# Side-chain swaps in a nanobody against an HTH marR-type domain-containing protein

The target is a bacterial HTH marR-type domain-containing protein: MTIHAQVPEGGEAGLMAPYLETLGLVERLHRLLLDVIKDEFERLGQLEINAVQALLLFNIGEAEVTAGELKSRGYYQGSNVSYNLKKLVEAGYMHHERCEVDRRSVRVRLTDKGIAVRQAVAALFGRHAEVMESKGLIGLSASREVNGHLRRLERFWTDQIRYIY

The starting nanobody, numbered sequentially along its chain: QVQLVESGGGLVQAGGSLRLSCTASGRTSSIYMMAWFRQAPGKEREFLATVFWKVGAAYYMDSVKGRFTISRDKGKNTVYLQMDSLKPEDTAVYYCTAASRGSKGYDYWGQGTQVTVSS

The predicted pose of the binder on its target:
């Protein structure tokens, strides 16, 4: 009497299961980050903008960003990104100017009101980094390793987007 | 309408301290942020610090972080700027400002108060 034990196809050697887990984590972590920002803004009494808009302010930063840079990065091409940028300009958190030399080029930068909100987001993220380090949740070396893998994934997904090329 | 009145400016020696006050009156119930700006002669207006009115959370530009403290007293409708370790380059007119819900920015401004830091 002989019993054969076989490793299921795609178990330890397959990339599909961990890749699907990664996709799920990316989606859930993004939602959690937005909820964290929303909770902080409710505490501050900032009710004029939502978490997506706040994160957009933070990610654009103090540097001017041209229309070309927005398109080449890919993450500002969605209809919701364009809508949120317009709302931020209308509410006085950002302004944009048409370039005199290239009329198709638009620059965006924060207003003083936008800088105030960006500072609130930056402080929140600073507290997160301090807490994660002090409690030994994710240290410096682990953070850099995770970021390395995430940058590889970003490059791969970027290469899969044909219309950007 | 919201009216803002600053006080506490003056002449101080380098290394010294001043405390500015700004009292809000009028339709103050919608104020959610107050801030301090300054303008030195020949320069553009500079944002310094803001306070979120509900909980008193304060945020600073790097130029004044560690030296200036913004705070508020809800009972007096007053925001303060404590300025320590003053330098001659801090010489400017200091403006109190407020943002109301629904406004496009810091829509309300005081008249300004002069701060002069001598060497």

All structures and binding effects here are computed, not measured, and may be mistaken.

## Design 1: F52A

Does the F52A variant bind less well than the starting nanobody, our initial reference?

Prediction: Yes, far less well. In CDR2, the binder's F52 rests against target helix residues L44 and A120. With alanine, the nanobody cannot be placed reliably, probably because losing the ring leaves this hydrophobic patch uncovered.

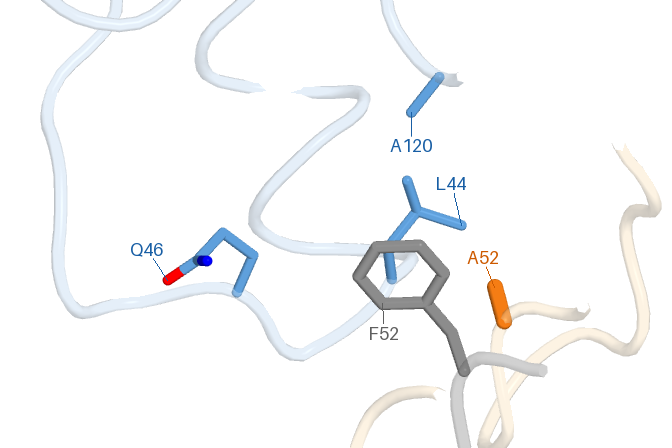
F52A near target L44, Q46 and A120, with the old side chain gray, the new one orange and target residues blue. Here and below, any dashes link polar atoms that lie close in one sampled model; the text follows the consensus of the predictions, so the two can differ.

## Design 2: K54S

Is K54S likely to strengthen binding?

Prediction: No, it is probably neutral, and the reference stays. The CDR2 lysine hydrogen-bonds to the backbone of target E42 and leans on L44. Serine bonds to the L44 backbone instead, apparently an even trade.

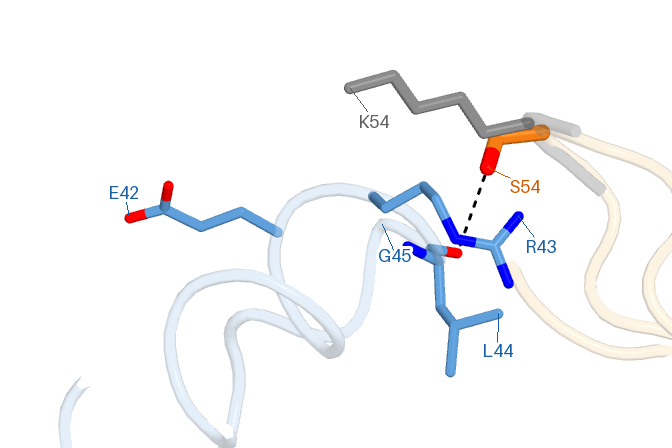
K54S beside target E42, R43, L44 and G45.

## Design 3: Y106M

If the Y106M variant were made, would it lose grip on the target?

Prediction: No, its grip would tighten, and it becomes the reference. Both side chains at this CDR3 position lie against target D112 and K113. Elsewhere, binder F47, A99 and W109 gain contacts with target Q119, K113 and D112, respectively. Flexible methionine may let the surrounding surface settle closer.

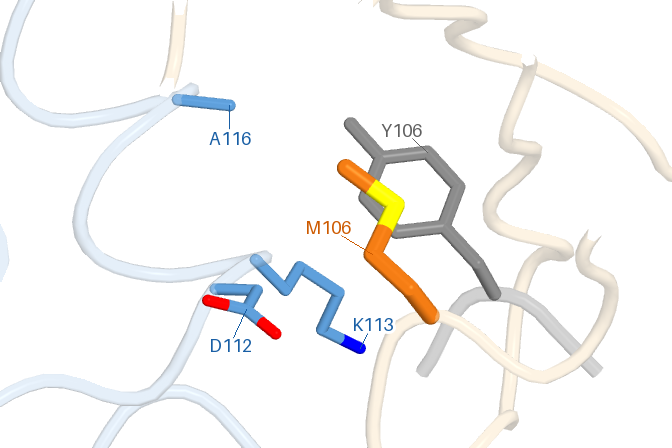
Y106M beside target D112, K113 and A116.

## Design 4: F52W

Does F52W leave the binder's predicted affinity intact?

Prediction: No, affinity drops. Tryptophan keeps phenylalanine's contacts with target L44 and A120 and adds Q46 and V117, but binder Y59 loses touch with target L44. The larger ring may gain its contacts at a neighbor's expense.

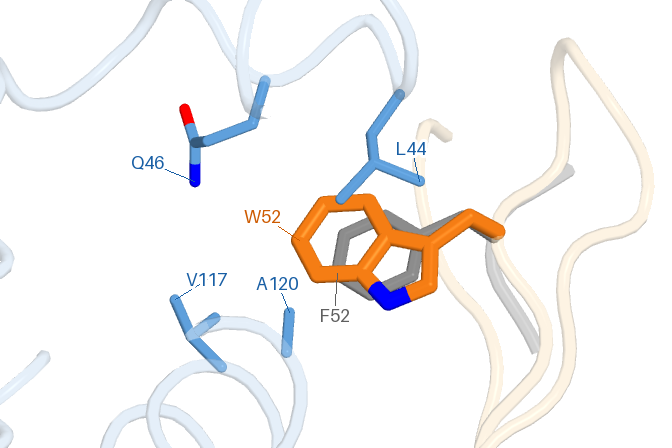
F52W among target L44, Q46, V117 and A120.

## Design 5: M33W

Is the M33W variant expected to bind less well than the reference?

Prediction: Yes, much less well. The CDR1 methionine sits against target helix residues A116 and V117. Tryptophan also reaches K113, while binder Y32 meets target G45 and loses its hydrogen bond to target Y93. The extra bulk plausibly displaces the neighboring tyrosine.

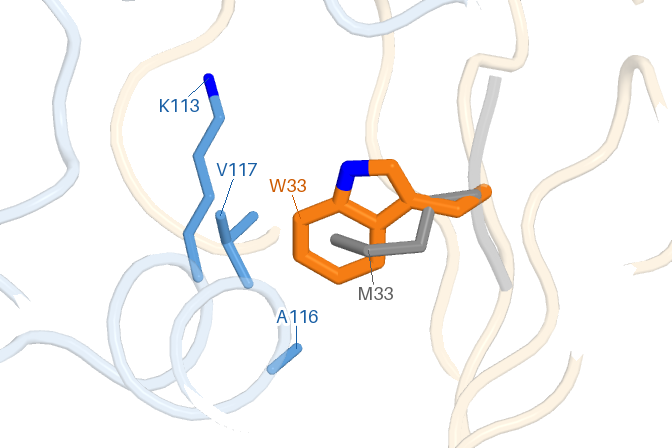
M33W beside target K113, A116 and V117.

## Design 6: F52Q

Is F52Q likely to improve binding?

Prediction: No, it probably weakens it greatly. No dependable bound arrangement emerges with glutamine. A polar amide seems a poor substitute for the ring covering the target's nonpolar L44 and A120.

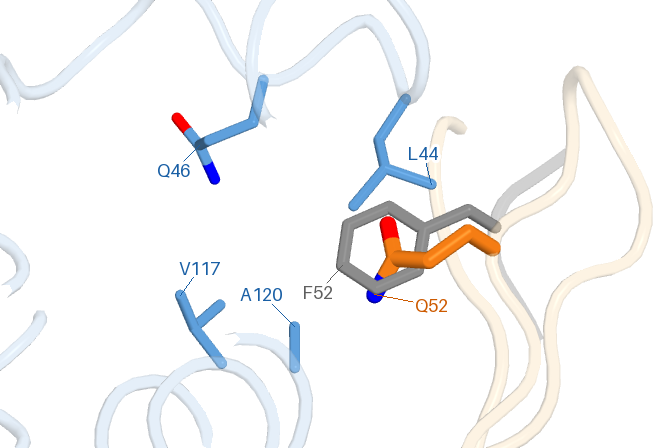
F52Q with target L44, Q46, V117 and A120.

## Design 7: M106N

Would the nanobody lose grip with M106N?

Prediction: Yes, its grip would loosen. Methionine lies along target D112 and K113, whereas asparagine finds no lasting partner. Binder Y32, M33 and D107 gain contacts, but T50 and Y59 let go of target A116 and Q119, respectively. Asparagine may be too short and polar for a space that methionine or tyrosine can fill.

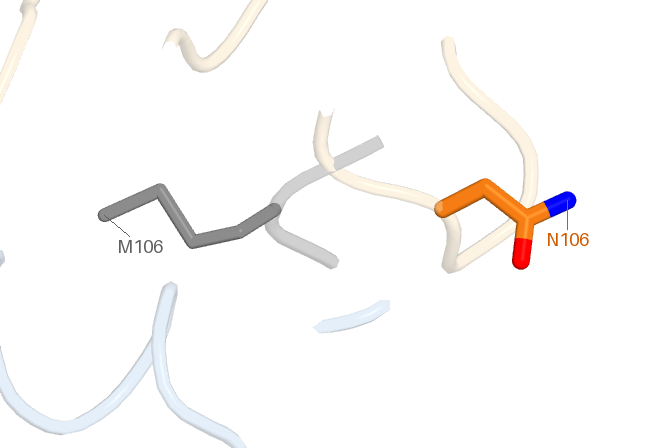
M106N with the old binder overlaid on the new pose and no target residue near enough to draw.

## Design 8: M33Y

Does modelled affinity hold up after M33Y?

Prediction: No, it falls. Tyrosine keeps methionine's contacts with target A116 and V117 and adds a hydrogen bond to the K113 backbone. However, binder Y32 exchanges its bond to target Y93 for contacts with G45 and Q46, and binder W109 leaves target D112. Like tryptophan, this ring appears to crowd its neighbor.

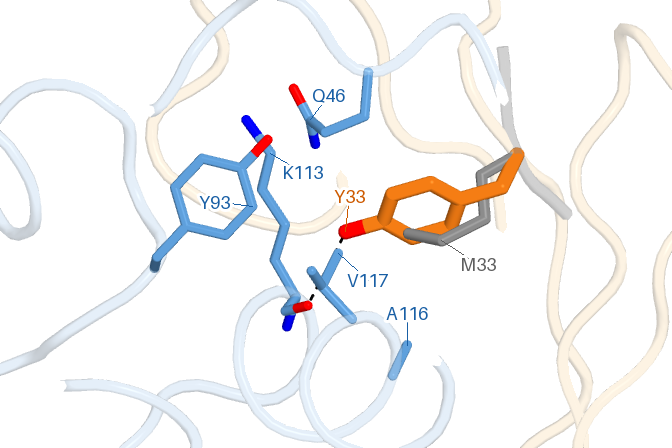
M33Y among target Q46, Y93, K113, A116 and V117.

## Design 9: F52L

Is the F52L variant predicted to bind less well than the reference?

Prediction: Yes, by a wide margin. Leucine is hydrophobic too, yet yields no trustworthy model of the complex. This suggests that target L44 and A120 favor phenylalanine's flat shape as well as its oily character.

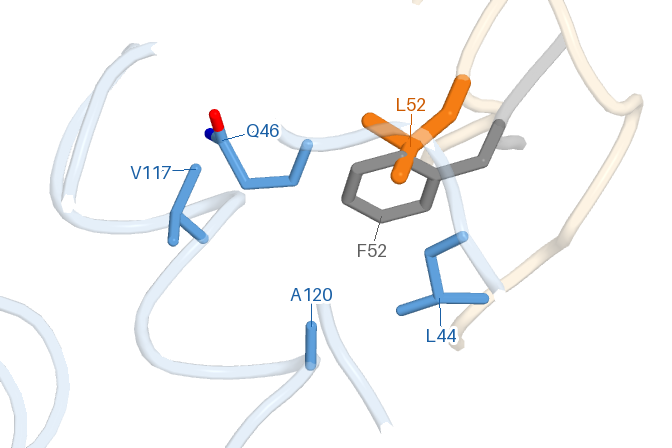
F52L with target L44, Q46, V117 and A120.

## Design 10: M33T

Is stronger binding likely with M33T?

Prediction: No, binding probably becomes far weaker. With threonine, the nanobody's placement is uncertain. This short, branched, polar side chain may fail to cover target A116 and V117 as methionine does.

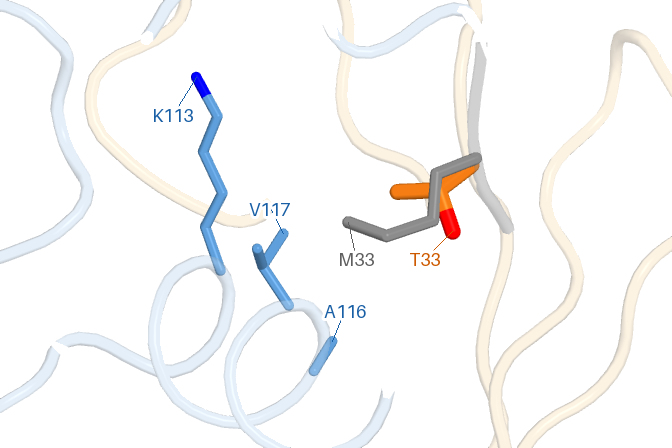
M33T with target K113, A116 and V117.

## Design 11: K104I

If made, would the K104I variant hold the target more loosely?

Prediction: Yes, its hold would weaken. The CDR3 lysine only grazes target E90 and G92, while isoleucine settles against G92. The contacts alone do not explain the loss, though removing a positive charge near acidic E90 may matter.

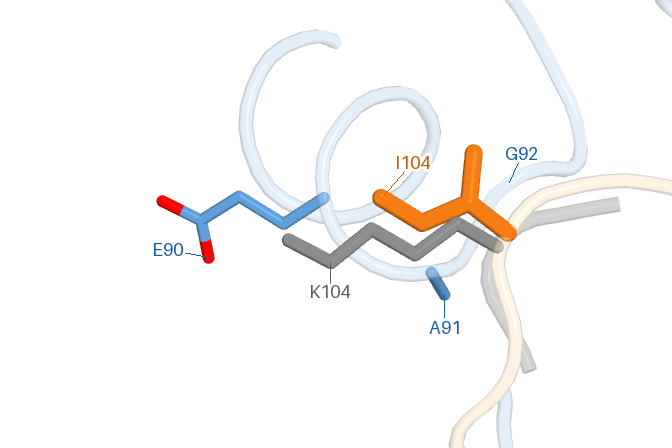
K104I beside target E90, A91 and G92.

## Design 12: G105D

Does G105D leave computed affinity unchanged?

Prediction: No, affinity increases, and G105D joins Y106M in the reference. The CDR3 glycine merely brushes target G92 and K113. Aspartate meets target T111 and hydrogen-bonds to the backbone of D112 and K113. Backbone NH groups at the start of a helix suit a carboxylate, which may outweigh repulsion from nearby D112.

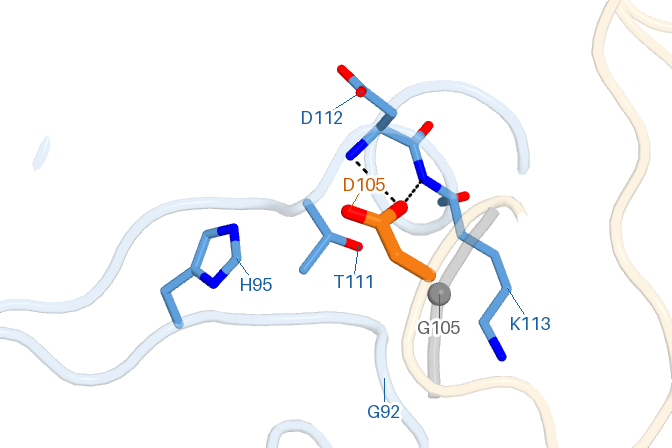
G105D among target G92, H95, T111, D112 and K113.

## Design 13: F52V

Should we expect the F52V variant to bind less well than the reference?

Prediction: Yes, less well. Phenylalanine spans target L44 and A120, but valine scarcely reaches L44, and binder Y32 loses its hydrogen bond to target E48. Valine looks too small for the patch.

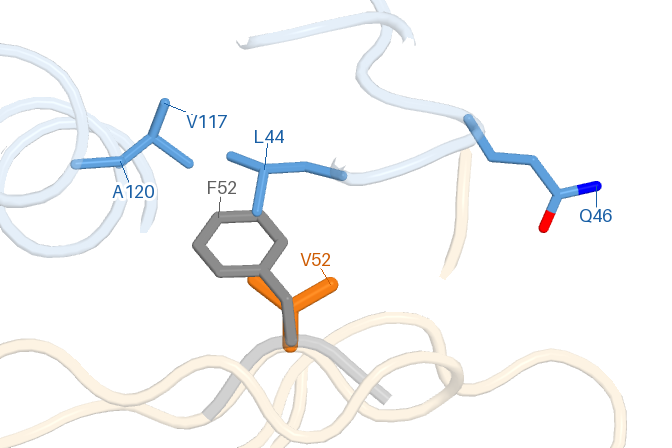
F52V with target L44, Q46, V117 and A120.

## Design 14: A99S

Is A99S likely to strengthen binding?

Prediction: No, it probably weakens it. The CDR3 alanine nestles against target K113, which serine only skims. Binder K104 gains a hydrogen bond to the target's E90 backbone, but binder Y32 loses its bond to E48. A hydroxyl may be unwelcome in this close fit.

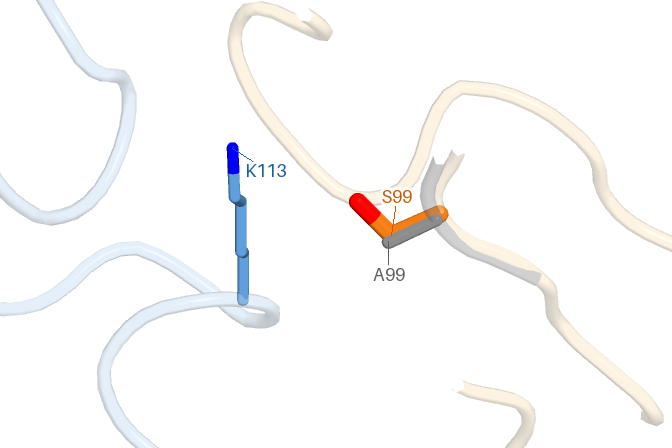
A99S beside target K113.

## Design 15: Y59L

Would a nanobody carrying Y59L lose grip?

Prediction: Yes, its grip would slacken. The CDR2 tyrosine hydrogen-bonds to target E40 and touches L44, Q119, A120 and A123; leucine retains only Q119 and A120. Binder Y32 trades its bonds to target E48 and Y93 for other loop contacts, and binder M33 loses target A116. Leucine seemingly lacks the reach to bridge the two helices.

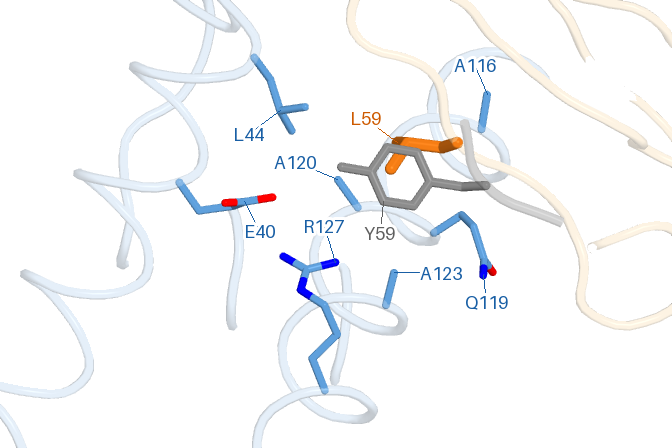
Y59L with target E40, L44, Q119, A120 and A123.

## Design 16: R101Y

Does predicted affinity stay the same with R101Y?

Prediction: No, it rises, and the swap enters the reference. The CDR3 arginine hardly meets target E48. Tyrosine lies against L47 and E48 and hydrogen-bonds to the G45 backbone, while binder K104 gains a bond to the target's E90 backbone. A ring tipped with a hydroxyl appears well matched to the target loop around L47.

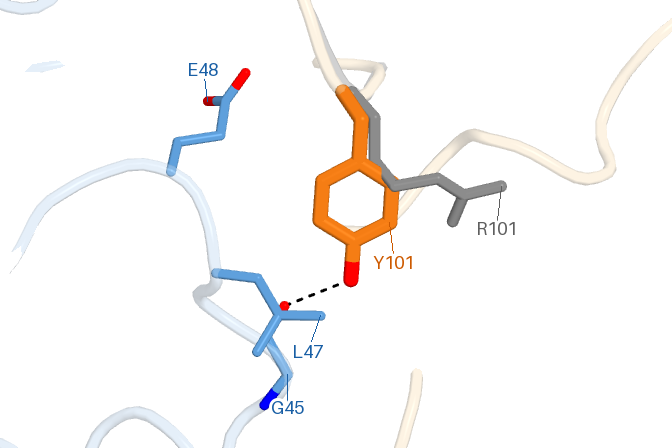
R101Y beside target G45, L47 and E48.

## Design 17: T50R

Is the T50R variant expected to bind less well than the reference?

Prediction: Yes, far less well. The compact CDR2 threonine sits against target A116, and arginine leaves the binding geometry unresolved. There is probably no room for a long, charged side chain against this helix.

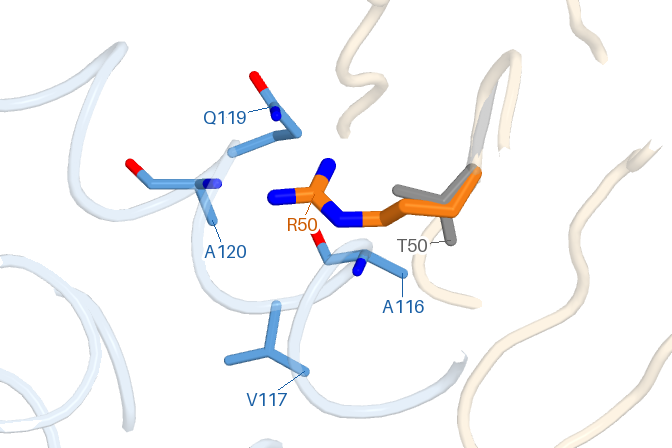
T50R overlaid on the earlier design's pose, with target A116, V117, Q119 and A120.

## Design 18: Y32V

Is Y32V likely to make binding stronger?

Prediction: No, probably weaker. The CDR1 tyrosine hydrogen-bonds to target E48 and Y93, whereas valine makes only glancing contact with G45. Binder M33 gains target K113, but binder K54 loses E42 and L44, and binder Y101 loses its bond to G45. Y32 may therefore help steady all three binding loops.

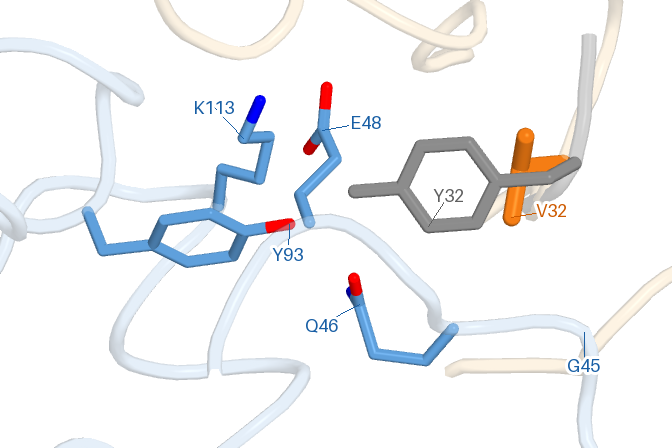
Y32V with target G45, Q46, E48, Y93 and K113.

## What does this target want from a binder?

The best design, Y106M+G105D+R101Y, is predicted to bind far better than the starting nanobody, with moderate confidence in its modelled interface.

Its sequence: QVQLVESGGGLVQAGGSLRLSCTASGRTSSIYMMAWFRQAPGKEREFLATVFWKVGAAYYMDSVKGRFTISRDKGKNTVYLQMDSLKPEDTAVYYCTAASYGSKDMDYWGQGTQVTVSS

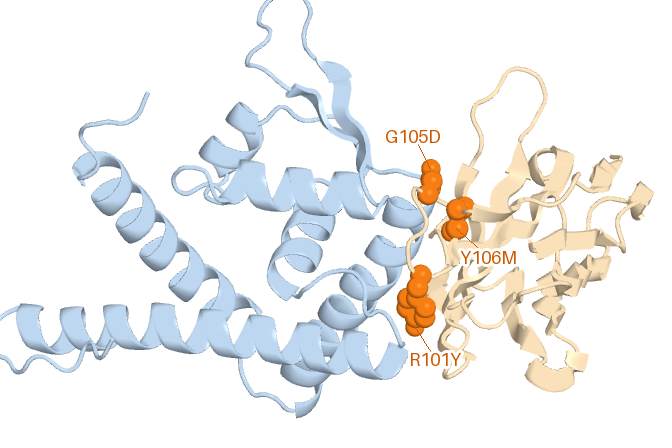
The whole final complex, with the target pale blue, the binder pale orange and the swapped side chains as orange spheres.

The predictions favor a closely fitted, largely hydrophobic center over target L44, A116, V117 and A120. On the binder, that means phenylalanine at 52, flexible methionine at 33, compact threonine at 50 and a far-reaching tyrosine at 59.

Around this center, they favor binder tyrosines at 32 and 101 to engage the target's G45–E48 loop, with Y32 also bonding to target Y93. Near target D112 and K113, the preferred binder residues are alanine at 99, a backbone-bonding aspartate at 105 and methionine at 106. Framework F37, R45 and W109 also meet target D112, R45 through a salt bridge. Binder position 104 does better with lysine than isoleucine, while 54 accepts lysine or serine.

The predictions argue against replacing the binder's F52, putting large rings or threonine at 33, placing arginine at 50, shrinking Y32 or Y59, or using small polar residues at 99 and 106. Extra contacts from a bulkier side chain are a poor guide when its neighbors lose theirs.